# Mutating a nanobody against a carboxypeptidase regulatory-like domain-containing protein

The target was a carboxypeptidase regulatory-like domain-containing protein from Pseudomonadota.

Target sequence: MRFPHVSALAGLVTLCAAGMAEAHYPICECHMVEGDTVQCTGGFSDGSKAPGVVLDVIAYDEQVLVKGRLGPDSTLSFPRPAQDFYVLFDAGPGHTVEIEHTAIK

Starting nanobody, numbered sequentially: QVQLVESGGGLVQAGDSLRLSCAASGLTSDLFRMGWFRQAPGREREFVASIRIVLGTTYGTDSVKGRFAISRDNAKNTMYLQMNSLKPEDTAVYYCAARSRASVYEHPKYWGQGTQVTVSS

This is the structural model for those sequences.
Amino acid sequence: MRFPHVSALAGLVTLCAAGMAEAHYPICECHMVEGDTVQCTGGFSDGSKAPGVVLDVIAYDEQVLVKGRLGPDSTLSFPRPAQDFYVLFDAGPGHTVEIEHTAIK
Amino acid sequence: QVQLVESGGGLVQAGDSLRLSCAASGLTSDLFRMGWFRQAPGREREFVASIRIVLGTTYGTDSVKGRFAISRDNAKNTMYLQMNSLKPEDTAVYYCAARSRASVYEHPKYWGQGTQVTVSS
């Protein structure tokens, strides 16, 4: 009598749970809008929004130029800095995006 | 909780090469960007080059582009600046800098003490 196949069913349940571990990756896009202003939009690859998530603007001399958070629409706008800079989207461990000023058009 | 120590500076002639090193110690696993800066006497500190630690992408200021190359050895937590075709205008104290992710809200910066590079004509 070989009804220890409960292990096979438990294995299938484990596979379903494992498939849910890869939920999303961070995405942040920035572009120029009117008035020499940068607009950044944050979110994740699954289409979810990122309101309240940290979005900092940091000069290459590592001075923090803007210490910001995405608004309810998952955007933040700021005047384009004169110095070279990067944008840091930080939603937690393994969920950061860096955007160089040269990629912002 | 990160220490940065530069080495490899010295006195050289125009056209020579030097390689600077920056050894990082302490809580280095949270570093996400490192860079080189320089300050000549009576001038403001200026950006030279930086590297994104995870992606390895590098950036350099126009005045050193094609002459200087930044790199990092992740196993040794050491960043390098290869300086070729040195000019008297490259004379400065060179500083290593790094930025860490302490939390989602805090991204502290760290500086080394500097190493002198002097290029004679």

Every structure and binding effect described here was computed rather than measured.

## Y105G + H107N + K109L

All three mutations fell in the binder's CDR3. Y105 had rested against target V54 and R69, H107 had contacted target L88 and hydrogen-bonded to D56 and D90, and K109 had lain against target E62. Compared with the starting design, the mutant's predicted binding was judged far better, and all three were kept.

G105 retained a backbone hydrogen bond to target K67 and added one to D90, while N107 touched only L88 and L109 stayed against E62. Glycine's flexibility may have let the loop settle, but no mutation could be credited individually.

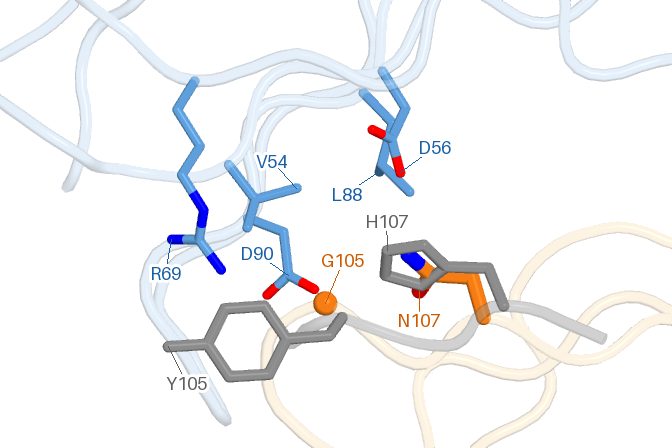
H107N and Y105G near target V54, D56 and D90, with old side chains gray, new ones orange and target residues blue. The close-ups each come from a single predicted structure, whose polar contacts are dashed; the description keeps to bonds found in a majority of the models.

## L109R

The binder's L109, in CDR3, had leaned on target E62. With arginine tried there, modelled binding dropped sharply, so leucine stayed.

R109 still touched E62 and added hydrogen bonds to the target backbone at D61 and E62, while binder R52 lost its packing against target E98. These contacts did not readily explain the drop. Nearby acids were evidently no guarantee that a positive charge would help.

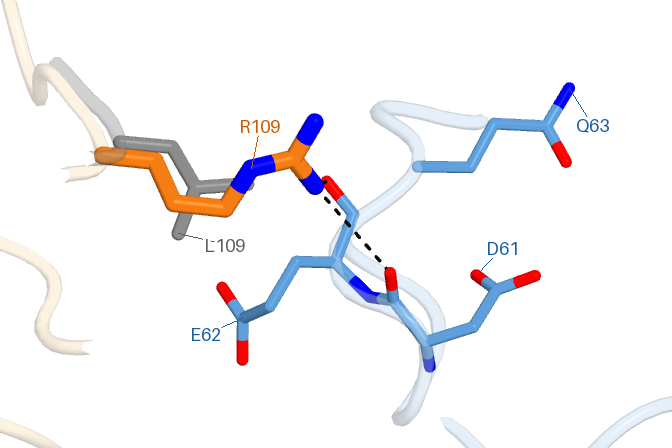
L109R beside target D61, E62 and Q63.

## R99Y + N107S

In CDR3, R99 had touched target I58 and held E62 through a salt bridge and a hydrogen bond to its backbone. N107 had touched target L88. By the model's reckoning, this mutant was a far weaker binder than the best design so far.

It could not be placed reliably on the target. Tyrosine lacks the charge to pair with E62, a plausible cause, although N107S may have contributed.

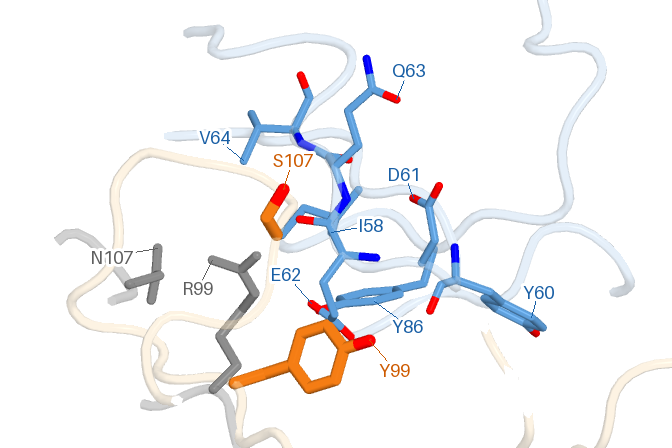
R99Y and N107S laid onto the earlier design's pose, near target I58, E62 and Y86.

## R52F

The binder's R52, in CDR2, had formed salt bridges with target E98 and E100. For this binder, R52F was predicted to hinder binding severely.

No dependable binding pose emerged. Because this mutation stood alone, it showed that the position mattered, probably because phenylalanine left two neighbouring carboxylates without one of their positive partners.

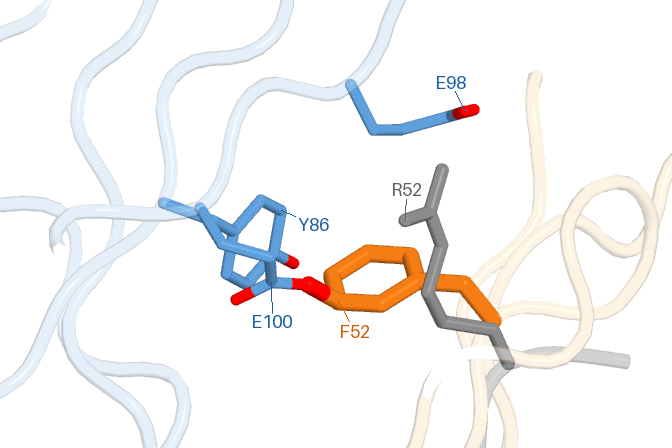
R52F near target Y86, E98 and E100.

## D30S + F32N + E106D

Of these binder residues, only F32 in CDR1 had made steady contact, lying against target L88 and E98. Together, the mutations hurt predicted binding badly.

The mutant's position on the target was uncertain. Replacing an aromatic ring with a small polar amide probably sacrificed hydrophobic packing, though D30S and E106D could have altered the loops' shapes.

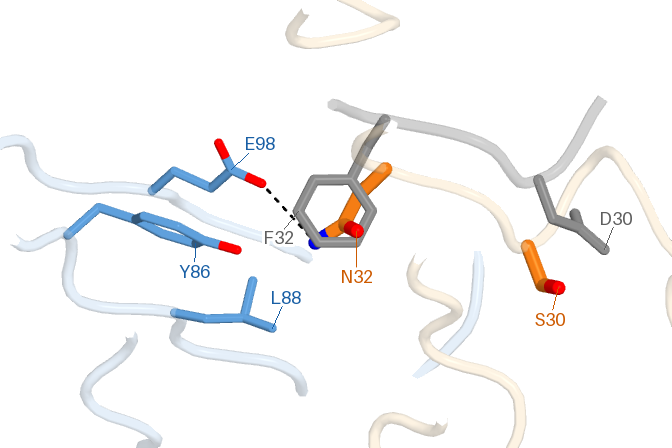
F32N and D30S near target Y86, L88 and E98.

## A102T + V104S

In CDR3, A102 had lacked a lasting target contact, while V104 had rested on target G92. Computed binding with both mutations held about level, and neither was adopted.

T102 merely grazed target D90, and S104 grazed R69. Binder N107 gained a hydrogen bond to target D56 as G105 lost its bond to D90. These peripheral positions seemed to tolerate small polar side chains.

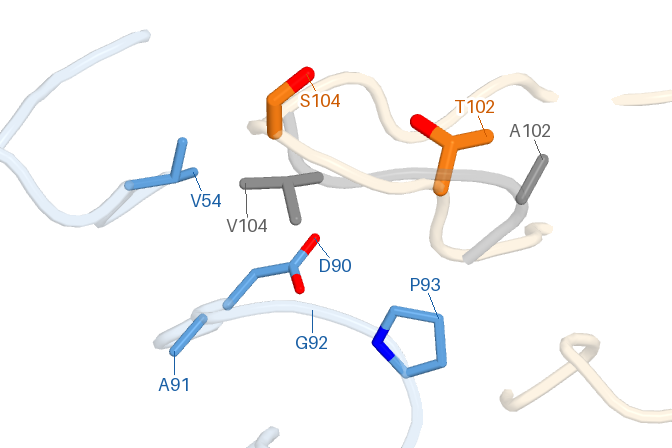
V104S and A102T near target V54, D90 and G92.

## F32K + R52N + L109D

The binder's F32 had contacted target L88 and E98, R52 had paired with E98 and E100, and L109 had touched E62. Against the best design so far, the mutant's predicted binding was judged far worse.

The model found no convincing complex. Each mutation was a plausible culprit: lysine put a charge beside a leucine, asparagine gave up salt bridges, and aspartate brought negative charge toward a glutamate.

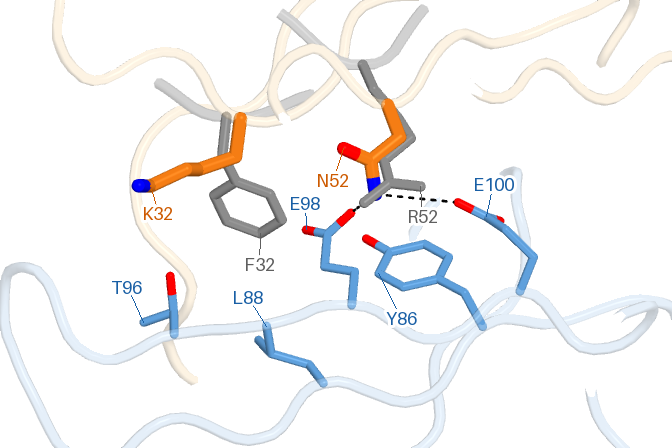
R52N and F32K near target L88, E98 and E100.

## F32V + R33L + Y59W

In CDR1, F32 had covered target L88 and E98, while R33 had lain against Y86 and formed salt bridges with E98 and E100. Y59, in CDR2, had touched target Y60 and hydrogen-bonded to E100. When the three were tried together, binding fell steeply, according to the model.

The pose was unresolved. All three replacements were hydrophobic, but they removed a ring, a charge and a hydroxyl, any of which might have been needed.

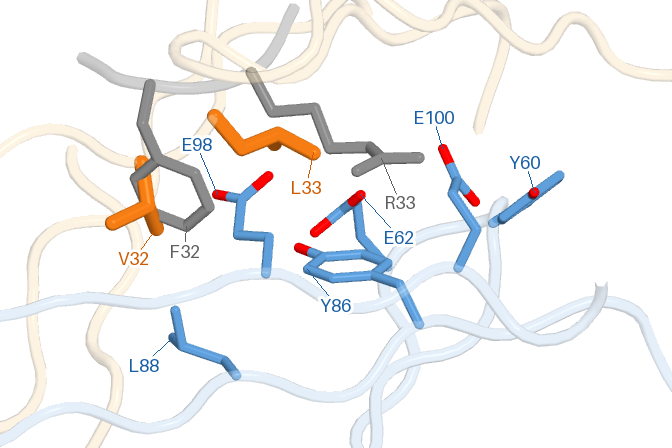
R33L and F32V near target Y86, L88, E98 and E100.

## R101Y + N107R

In the binder's CDR3, R101 had touched target T96, and N107 had touched L88. The model reckoned this mutant a stronger binder than the best design so far, and both mutations were carried forward.

Y101 added a hydrogen bond to T96. R107 reached across target V54 and L88 and formed a salt bridge with D56. Arginine plausibly suited this mixed surface because its long stem could pack on hydrophobic residues while its tip met an acid.

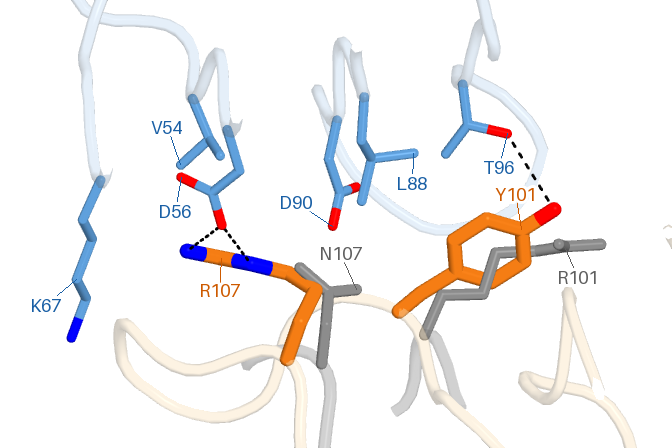
N107R and R101Y near target V54, D56, L88 and T96.

## Y59K + Y101F + R107L

The binder's Y59 and Y101 had hydrogen-bonded to target E100 and T96 respectively, and R107 had paired with D56. In this binder, the combination was expected to hinder binding, and it was dropped.

K59 touched only target Y60, F101 lay against L88, D90 and T96, and L107 met D56 and L88. The contacts persisted without the hydrogen bonds or the salt bridge, whose combined loss was the likely cost.

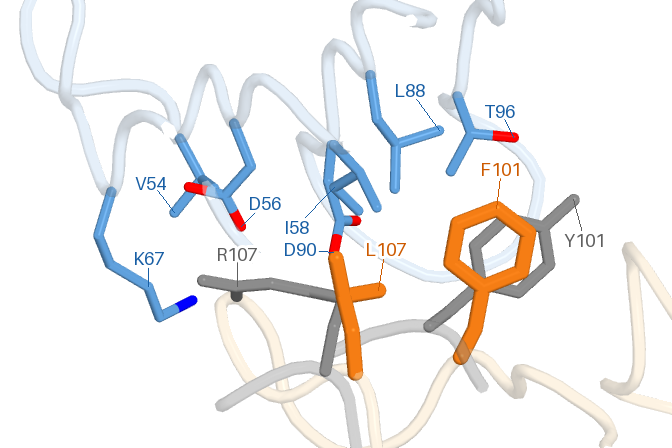
R107L and Y101F near target D56, L88, D90 and T96.

## F32L + R33K

In CDR1, F32 had nestled against target Y86, L88 and E98, and R33 had bridged E98 and E100. This conservative pair of mutations greatly hurt predicted binding.

No trustworthy pose was found, even though hydrophobicity and charge were preserved. Shape probably mattered too: the flat phenyl ring, arginine's broad hydrogen-bonding tip, or both.

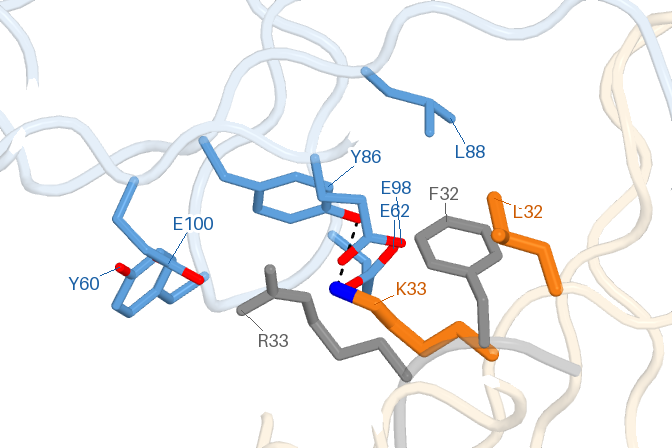
R33K and F32L near target Y86, L88, E98 and E100.

## F32K + R99N + Y101S

The binder's F32 had sat against target Y86, L88 and E98, R99 had paired with E62, and Y101 had hydrogen-bonded to T96. Modelled binding with these mutations worsened greatly.

The mutant could not be positioned with confidence. As in earlier mutants lacking F32 or R99, lost packing or a lost salt bridge could have been responsible, and the effect of Y101S could not be separated out.

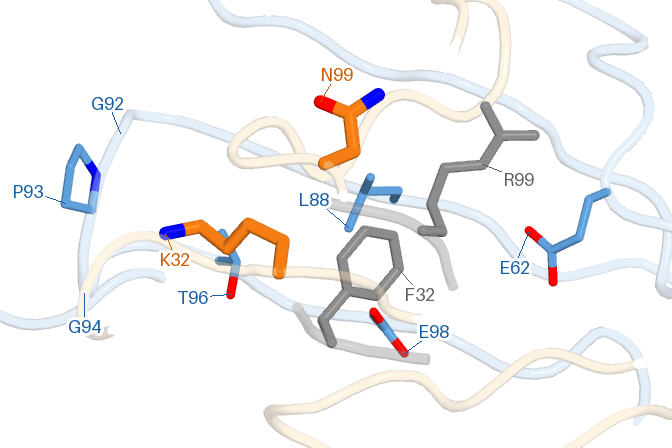
F32K and R99N near target E62, L88 and E98.

## R107N

R107, in CDR3, had spanned target V54 and L88 and formed a salt bridge with D56. Set against the best design so far, the asparagine mutant's predicted binding was judged worse, so arginine remained.

N107 kept L88 and hydrogen-bonded to target D90, but reached neither V54 nor D56. This single reversal supported a contribution from arginine to the earlier gain, probably through its length and charge.

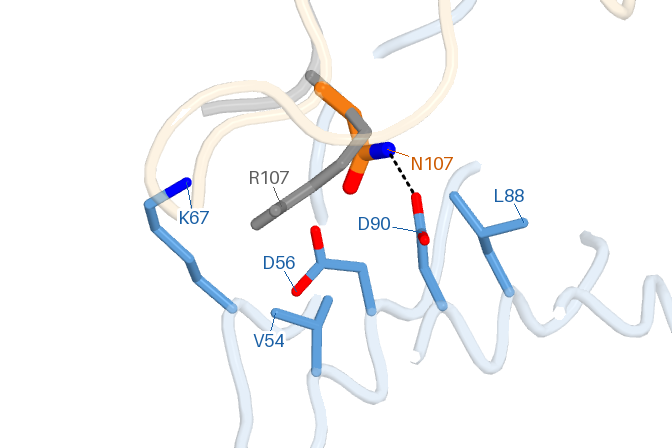
R107N near target V54, D56, L88 and D90.

## Y101S

The binder's Y101, in CDR3, had rested on target T96 and hydrogen-bonded to it. When serine was tried alone, modelled binding rose, and the mutation was kept.

S101 hydrogen-bonded to target D90 and the backbone of G92, while binder D30 came to touch target P93. A short side chain apparently placed its hydroxyl where tyrosine could not. The earlier collapse with F32K + R99N + Y101S therefore probably arose from the other mutations.

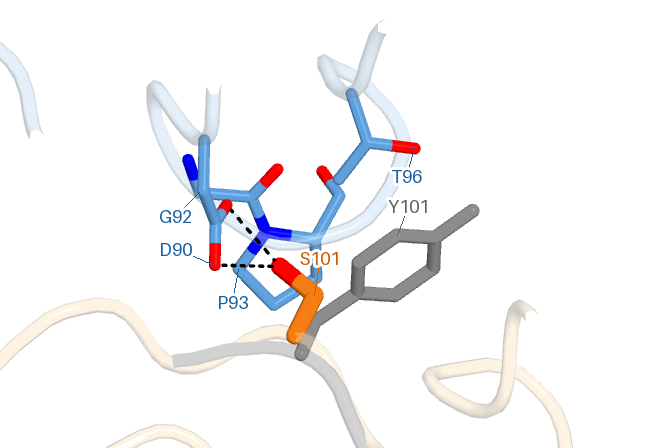
Y101S near target D90, G92, P93 and T96.

## F32W + R33L + L109E

The binder's F32 had contacted target Y86, L88 and E98, R33 had paired with E98 and E100, and L109 had touched E62. By the model's estimate, this mutant bound far more weakly than the best design so far.

Its placement was unreliable. Tryptophan may have been too bulky, but removing a positive charge and adding a negative one against an acidic surface could equally have explained the result.

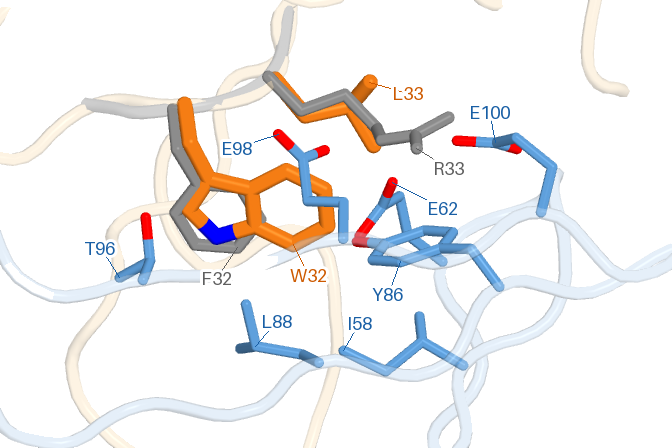
F32W and R33L laid onto the earlier design's pose, near target Y86, L88, E98 and E100.

## S103F + R107F

In CDR3, S103 had only brushed target P93. R107 had lain across target V54, L88 and D90, its salt bridge now made with D90. For this binder, the two phenylalanines were predicted to hinder binding greatly.

F103 skimmed D90, and F107 covered V54, D56, L88 and D90 without a salt bridge. Binder S101 also lost its hydrogen bonds. The rings may have crowded the loop and shielded acids without offering them polar partners.

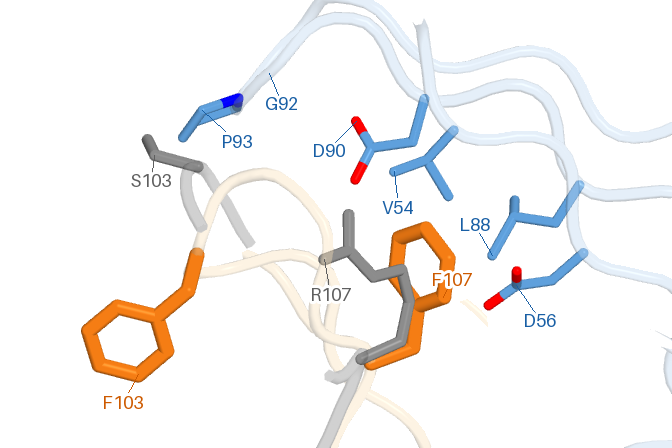
R107F and S103F near target D56, L88, D90 and P93.

## S103E + R107Y

Again, binder S103 had been at the fringe of target P93, and R107 had paired with D90. These mutations hurt computed binding and were discarded.

Y107 hydrogen-bonded to target D56 and touched I58 and L88, while E103 grazed D90, G92 and P93. Binder S101 lost its bond to D90, and binder E106 lost a salt bridge with target K67. Removing arginine while bringing another acid near D90 was probably unfavorable.

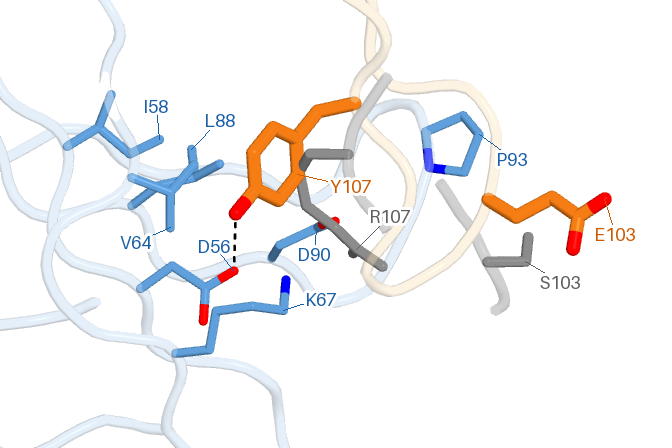
R107Y and S103E near target D56, I58, L88 and D90.

## The final design

The best design overall carried R101S + Y105G + H107R + K109L relative to the start, all in CDR3. It had a confidently modelled interface and was predicted to bind far better than the starting nanobody.

Final sequence: QVQLVESGGGLVQAGDSLRLSCAASGLTSDLFRMGWFRQAPGREREFVASIRIVLGTTYGTDSVKGRFAISRDNAKNTMYLQMNSLKPEDTAVYYCAARSSASVGERPLYWGQGTQVTVSS

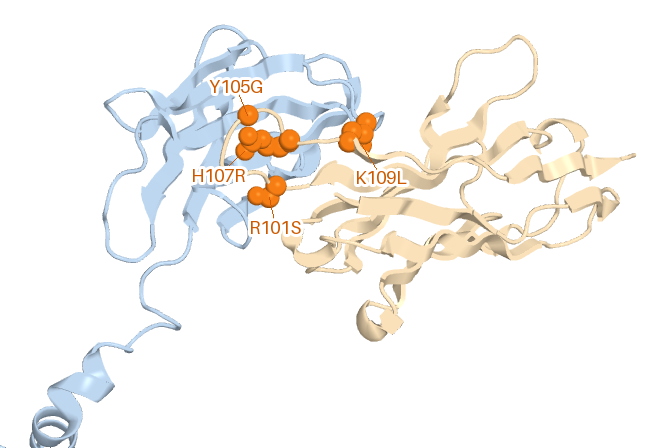
The whole final complex, with the target pale blue, the binder pale orange and side chains differing from the start as orange spheres.

## What the target wants from a binder

The predictions favored arginines facing the target's acids: binder R33 and R52 at E98 and E100, R99 at E62, and R107 at D56 or D90, with its stem over V54 and L88. Single mutations supported R52 and R107, whereas R33 and R99 were changed only in combinations.

The modelled interface also relied on aromatic packing, with binder F32 against target Y86 and L88, framework F37 and F47 along the Y60 to E62 loop, and Y59 offering a hydroxyl to E100. Every mutant lacking F32 fared far worse, though each carried other mutations.

In CDR3, the predictions favored a small hydrogen-bonding serine at 101 and leucine over arginine at 109. Glycine at 105 belonged to a favorable combination, and positions 102 and 104 tolerated small polar residues. The predictions argued against stripping the interface arginines, adding acids near the target's own, or covering its carboxylates with hydrophobic side chains.